# A minibinder for an RMI1 OB-fold protein

A phenylalanine sits on a strand of the target, sharing a hydrophobic patch with a leucine, an isoleucine and an alanine. The target is the RecQ mediated genome instability protein 1 (RMI1) OB-fold domain-containing protein from Metschnikowia, and the binder is a helical miniprotein of 93 residues. Every structure and every change in binding described here is a prediction, not a measurement.

Target sequence: MNQEKSADVASGITQYFGLPEAELKEPLVCHVMQILNISESKEKALEEWRYYQNPNTAPFERMEHVYRPIIYGIDLETPEPEQKARSVKATYKLLLRDCFGNYFYAIELEELPFLRPGTNTTKTPLPIPLGGCITLGKGTLIADGFVLMKKHLCTYQEPDPFSELTKSLNENLVGKNIEMIEHLLNDLK

Starting binder: MSIKEEVIEELREQLEEAAEEYLDENDSEEEREELEEIIDEIVEEAEEKFSEVDDEDATEEDLLQEIKGVILKMIAKYNSGEFLVQFYKRIRR

This is the structural model for those sequences.
């Protein structure tokens, strides 16, 4: 159900958008509507999502998967360059919705532990399912209409699995993310 | 050369330097053309925003604040990856 913007209702996050920088004066509860890894190219992201859609149709070997740590081959007859054994770095941009229905972007200024769970249960490139709640703490920085998330000011609650919001957001997740990334790529061309 | 022109020149130089560092650290030469286009757009947006600032009020601090806003809007528009976030962190100090 869409509600009109109302001048007689305090707007949650939008009350802070009038200044170049502001700090949140009280905690604000938000739902996670979208998650995008902004540390990888859109072409690489699309390839990864398409793998999850149709894994049997892609020419793919798991030991050569780009975002896994890969130990480059060692040729005992020639000096080997230093091994590259690191995880894919991820920095996230989230689309959040506050309890007043305002949509806004939040940028991960510091690594948030809840976006790096020990076990990823989504079976997709997303680190966590959509629809969970982030509480933005008092003092959270808001700049030019964007929330800048810091570790000590964010708390996370996993989504209610029985919520209609959670069900809707995670339905056809792979298809929705492919469409989103294809749109982003087409805007660049 | 005015202070607006000096800041724009410095902005482009810093963006280009940051882009070279980013391309080198990530071994991602194929992203070069995309980063060059993003840099051009940032500079164009910054020039437009600078034209809205009165010359009497054009301090380096005020112009830097406009640049921060331009970078954040580019992050939202392009989802342009870690480069813009890294650059934003650099200029926020």
């Amino acid at each position: 159900m869409n509600q009109e913007k109302s001048a007689d209702v305090a707007s949650g996050i939008t009350q802070y958008f009038g200044l170049p920088e502001a700090e949140l004066k009280e905690p604000l509860v938000c739902h996670v509507m979208q998650i995008l890894n902004i540390s990888e190219s859109k072409e690489k992201a699309l390839e990864e999502w398409r793998y999850y859609q149709n894994p049997n149709t892609a020419p793919f070997e798991r030991m050569e998967h780009v975002y896994r740590p890969i130990i480059y081959g060692i040729d005992l007859e020639t000096p080997e360059p230093e091994q590259k054994a690191r995880s894919v770095k991820a920095t996230y941009k989230l689309l959040l919705r506050d309890c007043f229905g305002n949509y806004f972007y939040a940028i991960e200024l510091e690594e948030l532990p809840f976006l790096r769970p020990g076990t990823n249960t989504t079976k997709t490139p997303l680190p966590i399912p959509l629809g969970g709640c982030i509480t933005l703490g008092k003092g959270t920085l808001i700049a030019d209409g964007f929330v800048l998330m810091k570790k000590h000011l964010c708390t996370y609650q996993e989504p209610d699995p029985f919520s209609e919001l959670t069900k809707s957001l995670n339905e056809n997740l792979v298809g929705k993310n492919i469409e989103m990334i294809e749109h982003l790529l087409n805007d660049l061309k | 050369m005015s202070i607006k022109e000096e800041v724009i020149e410095e902005l482009r130089e810093q963006l280009e330097e940051a882009a070279e560092e980013y391309l080198d650290e990530n071994d991602s030469e194929e992203e070069r053309e995309e980063l060059e286009e993003i840099i051009d757009e940032i500079v164009e947006e910054a020039e437009e925003k600078f034209s809205e600032v009165d010359d009497e009020d054009a301090t380096e601090e005020d112009l830097l604040q406009e640049i921060k806003g331009v970078i954040l809007k580019m992050i939202a528009k392009y989802n342009s990856g870690e480069f813009l976030v890294q650059f934003y962190k650099r200029i926020r100090r």

That phenylalanine is the target's F146, and its companions are L148, I107 and A143. Binder helices 3 and 4 lie across this patch, while the loop joining them runs beside the target's I38 to K42. Each step makes one or more replacements in the parent sequence, meaning the best design so far, and is judged against it.

## Helices 3 and 4 across the strands

Step 1 is F87L, in binder helix 4. Engagement of the target by this variant is predicted to wane. Neither the phenylalanine nor the leucine keeps a steady contact with the target, so the contacts do not explain the loss. The larger ring may help support the binder's own fold. The parent sequence stays.

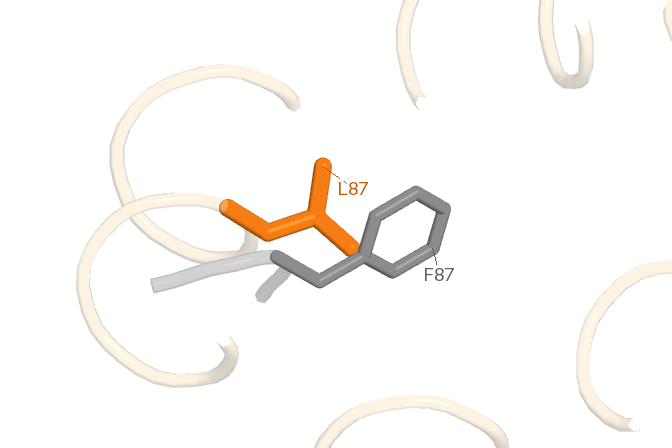
Binder replacement F87L, with no target residue near enough to draw; in the close-ups the old side chain is gray, the new one orange and target residues blue. These views use one predicted model apiece and draw its polar contacts as dashes; the text goes by what most predictions agree on, which may be fewer bonds.

Step 2 is L72F, in helix 3. In this variant, the modelled interaction with the target is greatly weakened. The binder's L72 rests against the target's A143 and F146, whereas with phenylalanine no reliable binding arrangement emerges. Both side chains are hydrophobic, so shape is the likely problem: a broad, rigid ring may not fit where leucine does. The replacement is dropped.

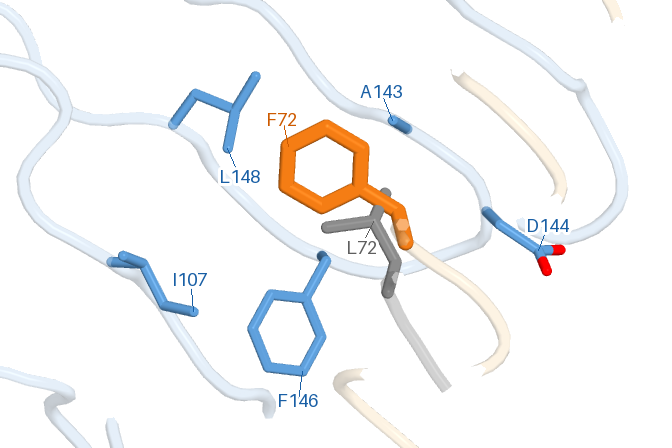
L72F beside target residues I107, A143, D144, F146 and L148.

Step 3 is L72Q, at the same position. This variant looks, in prediction, like a far worse binder than the parent sequence, and its placement on the target is again uncertain. Glutamine is close to leucine in size, but would bring a polar amide against the target's A143 and F146, whose side chains offer no hydrogen-bond partner. The position seems to need both the right shape and a nonpolar surface. Leucine stays.

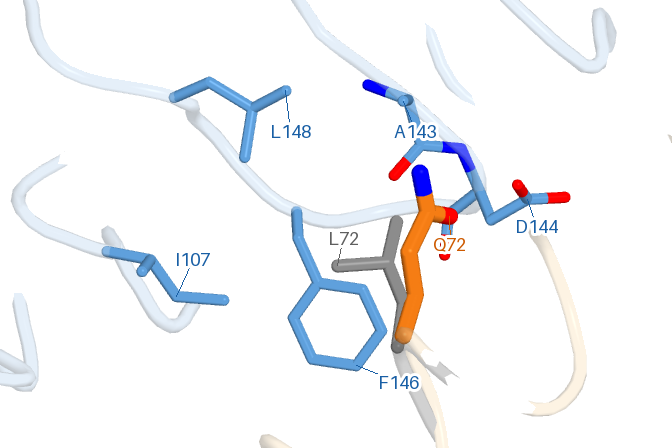
L72Q laid onto the earlier design's pose, with target residues I107, A143, D144, F146 and L148.

Step 4 is V85A, in helix 4. If this replacement is made, binding to the target is likely to be poorer. The binder's valine leans on the target's I38, while alanine only grazes the target's E108 and L109. The hydrogen bond from binder N79 to target K93 also disappears. A methyl group is probably too short to fill the space, so valine is retained.

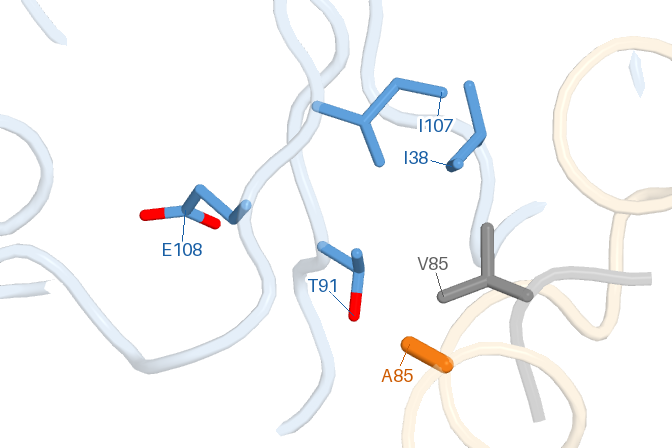
V85A with target residues I38, T91, I107 and E108.

Step 5 is Y88L, one turn further along helix 4. Predicted engagement of the target falls off. The binder's tyrosine lies against the target's L148, which leucine scarcely reaches, and binder N79 loses its contact with target L36 and its hydrogen bond to target K93. Hydrophobic character alone seems insufficient here; the ring probably supplies needed reach and surface. The parent sequence is unchanged.

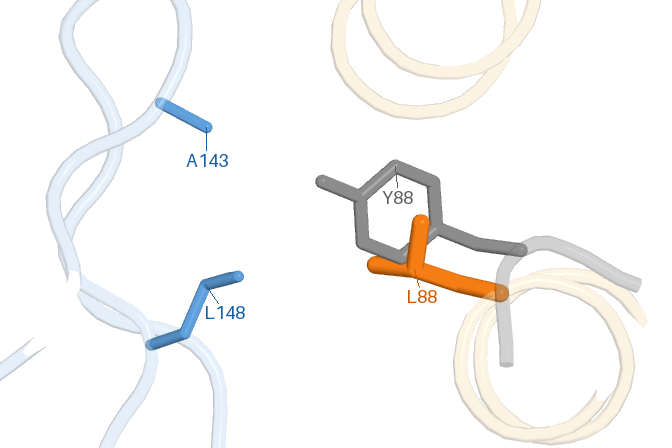
Y88L with target residues A143 and L148.

Step 6 is Q65M+G69H+K73V+A76L, all in helix 3. In this variant, the computed interaction with the target is preserved. Binder position 65 moves from the target's P20 to its E21, and the new H69 hydrogen-bonds to the target's D144, which glycine only brushed. Binder V73 gives up the lysine's faint contact with target F146. Binder L76 meets target I107 and F146, but lacks the alanine's contact with target Y105 and its backbone hydrogen bond to target K93. Binder I75 also loses touch with target I107. Gains and losses may cancel, though the individual effects cannot be separated. None is carried forward.

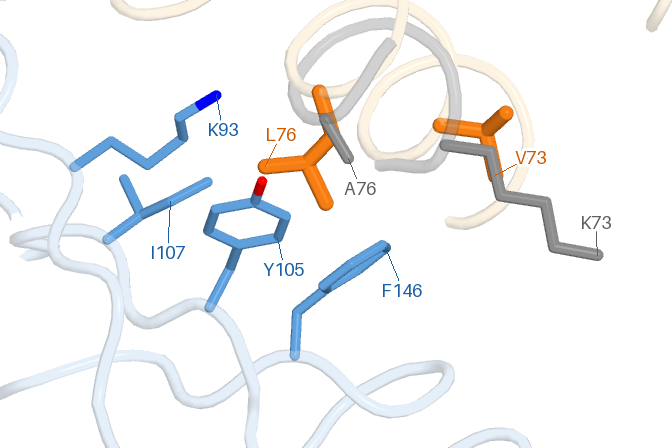
A76L and K73V with target residues K93, Y105, I107 and F146.

Step 7 is L72H+I75V+Y78I+E82T, spanning helix 3, the loop and helix 4. By prediction, this variant looks like a much worse binder than the parent sequence, and it has no dependable pose. The original residues all meet the target: L72 at its A143 and F146, I75 at its K93 and I107, Y78 at its K42 and L188, and E82 at its I38, S39 and K89. Given steps 2 and 3, a polar ring at binder position 72 is a plausible cause, but it is not tested alone. The set is discarded.

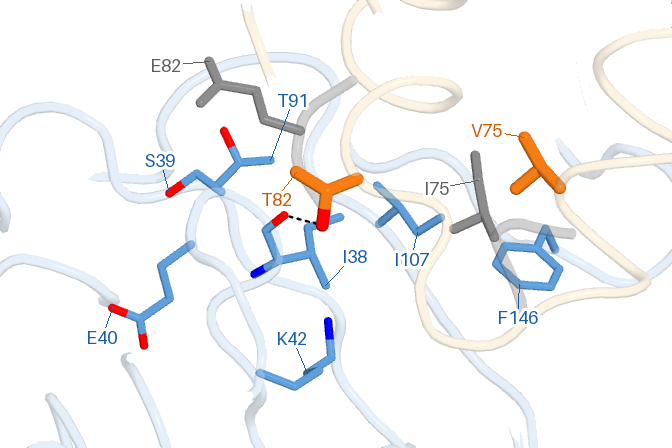
E82T and I75V with target residues I38, S39, E40, K42, T91, I107 and F146.

## The connecting loop and the surrounding helices

Step 8 is Y78S, in the loop between helices 3 and 4. With this replacement, binding to the target is expected to be better. Serine keeps the backbone hydrogen bond to the target's K42 and gives up the tyrosine's contact with the target's L188. Elsewhere, binder K68 gains a salt bridge with target E21, and binder V85 and Y88 settle against target L109. Meanwhile, binder N79 loses its links to target L36 and K93, and binder E82 loses its backbone hydrogen bond with target I38. Removing the bulky ring may let the binder seat itself differently, with closer contact along the helices. Y78S enters the parent sequence.

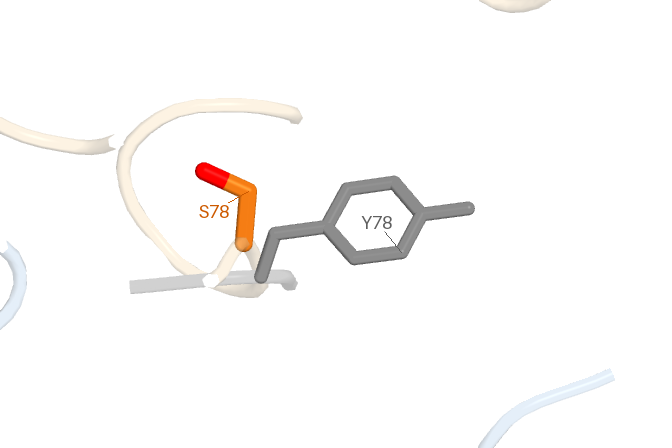
Y78S, with the old binder laid onto the new pose and no target residue close enough to draw.

Step 9 is Q65M, in helix 3, this time alone. Engagement of the target is predicted to decline. Glutamine touches the target's P20, and methionine touches both that proline and the target's E21. Binder E82 regains its backbone bond with target I38, but binder L72 loses contact with target D144, and binder V85 with target L109. The extra local contact may come at the cost of fit elsewhere. In step 6, a different parent sequence and the accompanying replacements could have masked such a cost. Glutamine stays.

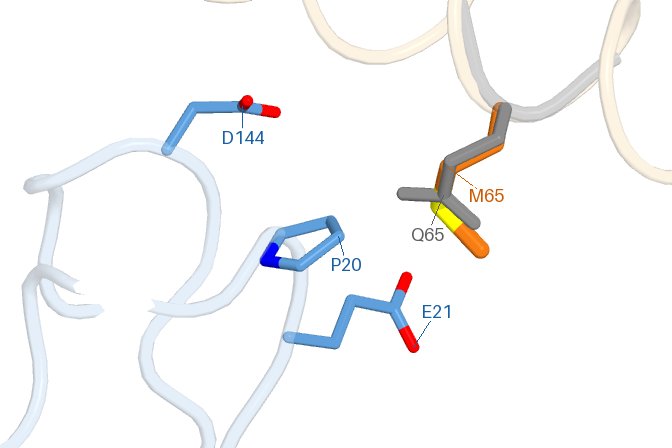
Q65M with target residues P20, E21 and D144.

Step 10 is N26E, in helix 1. In this variant, the modelled interaction with the target is essentially maintained. The asparagine only skims the target's K89, and glutamate, despite its complementary charge, makes no lasting contact. Binder E82 gains hydrogen bonds with target I38 and S39, while binder V85 slips off target L109. These shifts bring no net benefit, and the replacement is not kept.

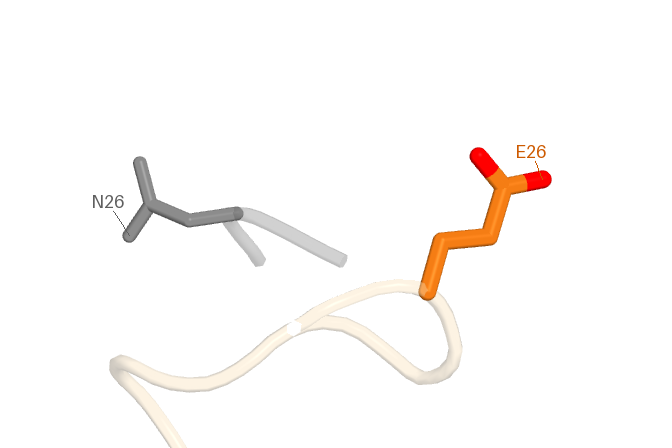
N26E, with the old binder laid onto the new pose and no target residue within drawing range.

Step 11 is N79D, in the connecting loop. This variant looks like a better predicted binder than the parent sequence. The asparagine now rests against the target's S41; aspartate keeps that contact, adds the target's E40 and forms a salt bridge with the target's K42. Binder L72 also trades contact with target D144 for target L148. Aspartate has nearly the shape of asparagine, so the new charge is the likely source of the gain, its attraction to the lysine apparently outweighing repulsion from the target's nearby E43. N79D is carried forward.

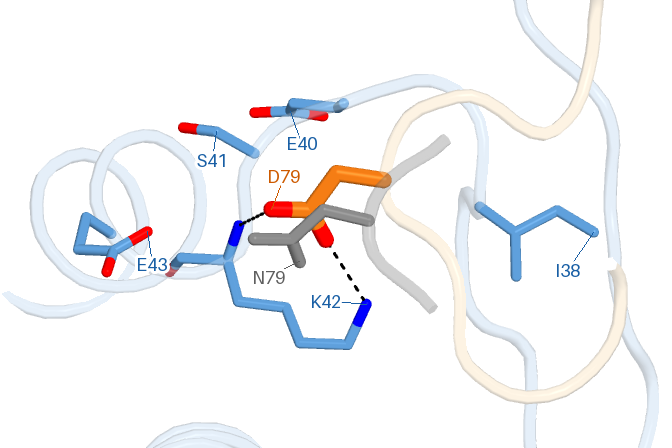
N79D with target residues I38, E40, S41, K42 and E43.

Step 12 is L15A+D55E+S80H+E82R. If these replacements are made, binding to the target is likely to improve. Binder positions 15, in helix 1, and 55, in a loop, have no steady target contact before or after. In the connecting loop, S80 hardly meets the target's I38, whereas H80 forms a backbone-to-backbone hydrogen bond with it, and binder D79 gains the same kind of bond with target E40. In helix 4, R82 still lies against the target's K89 but lacks the glutamate's backbone hydrogen bond to target S39. Closer pairing of the main chains could explain the gain, though no one replacement can be credited. All four join the parent sequence.

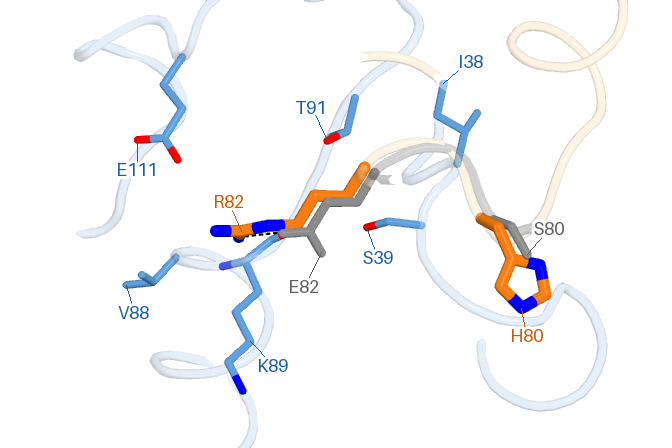
E82R and S80H with target residues I38, S39, V88, K89, T91 and E111.

## The rim and the outer surface

Step 13 is K68R, in helix 3. Predicted engagement of the target persists essentially unchanged. Lysine and arginine each form a salt bridge with the target's E21, which suggests that positive charge matters more than the group carrying it. The parent sequence keeps lysine.

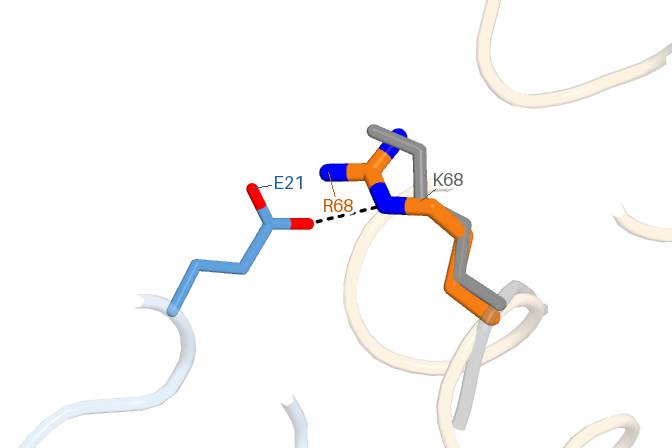
K68R with the target's E21.

Step 14 is R82L, in helix 4. In this variant, the interaction with the target is computed to hold steady. Arginine lies along the target's K89, and leucine does the same while also touching the target's S39. The arginine's charge therefore seems dispensable, its hydrocarbon stretch perhaps doing what leucine can also do. Arginine is retained.

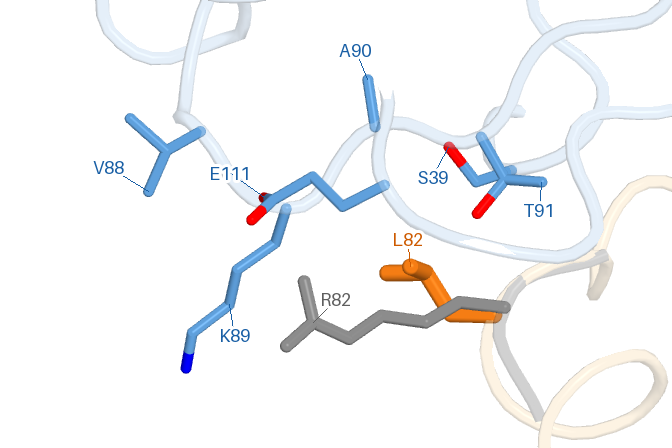
R82L with target residues S39, V88, K89, A90, T91 and E111.

Step 15 is E9A, in helix 1. In prediction, this variant looks like neither a better nor a worse binder than the parent sequence. Neither residue holds a contact with the target, and alanine is well suited to a helix, so little change is reasonable. The replacement is not adopted.

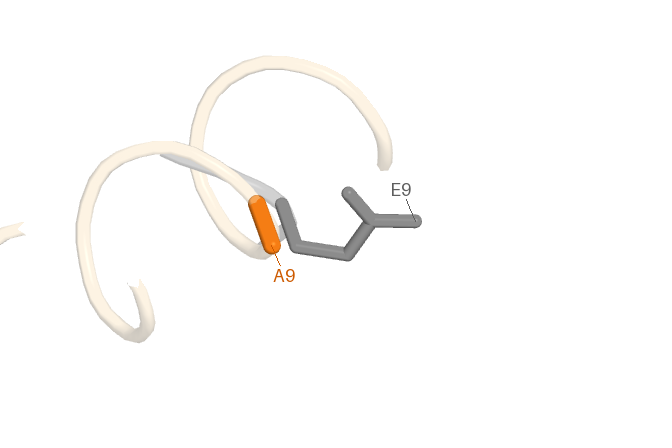
E9A, with no target residue near enough to be shown.

## What this target wants

The best design overall is the one from step 12, carrying L15A+D55E+Y78S+N79D+S80H+E82R. It is predicted to bind far better than the starting design, and its interface is modelled with confidence.

Final binder: MSIKEEVIEELREQAEEAAEEYLDENDSEEEREELEEIIDEIVEEAEEKFSEVDEEDATEEDLLQEIKGVILKMIAKSDHGRFLVQFYKRIRR

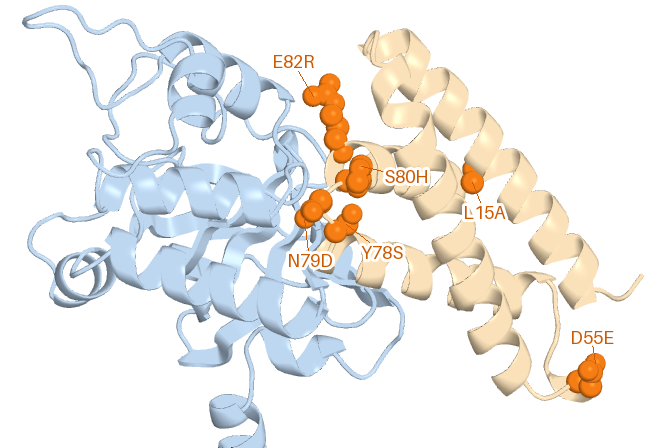
The whole final complex, with the target pale blue, the binder pale orange and the side chains that differ from the start as orange spheres.

The predictions favor a closely fitted hydrophobic center. Leucine at binder position 72 meets the target's A143, F146 and L148, flanked by binder I75 on target I107 and binder A76 on target F146. Helix 4 does better with valine than alanine at 85, and with tyrosine than leucine at 88; both now lie against target L109, and the tyrosine also covers target L148.

In the connecting loop, the predictions favor a small serine at binder position 78 and a negative charge at 79, facing the target's K42. The main chain of binder residues 79 to 81 pairs with the target's E40 and I38. At the rim, binder K68 and R92 offer positive charge to target E21, with arginine serving equally at 68, while binder position 82 accepts arginine or leucine.

The predictions argue most strongly against an aromatic or polar side chain at binder position 72. They also disfavor shortening binder residues 85 or 88, introducing methionine alone at 65, and exchanging the binder's F87 for leucine, even though that residue makes no steady contact with the target.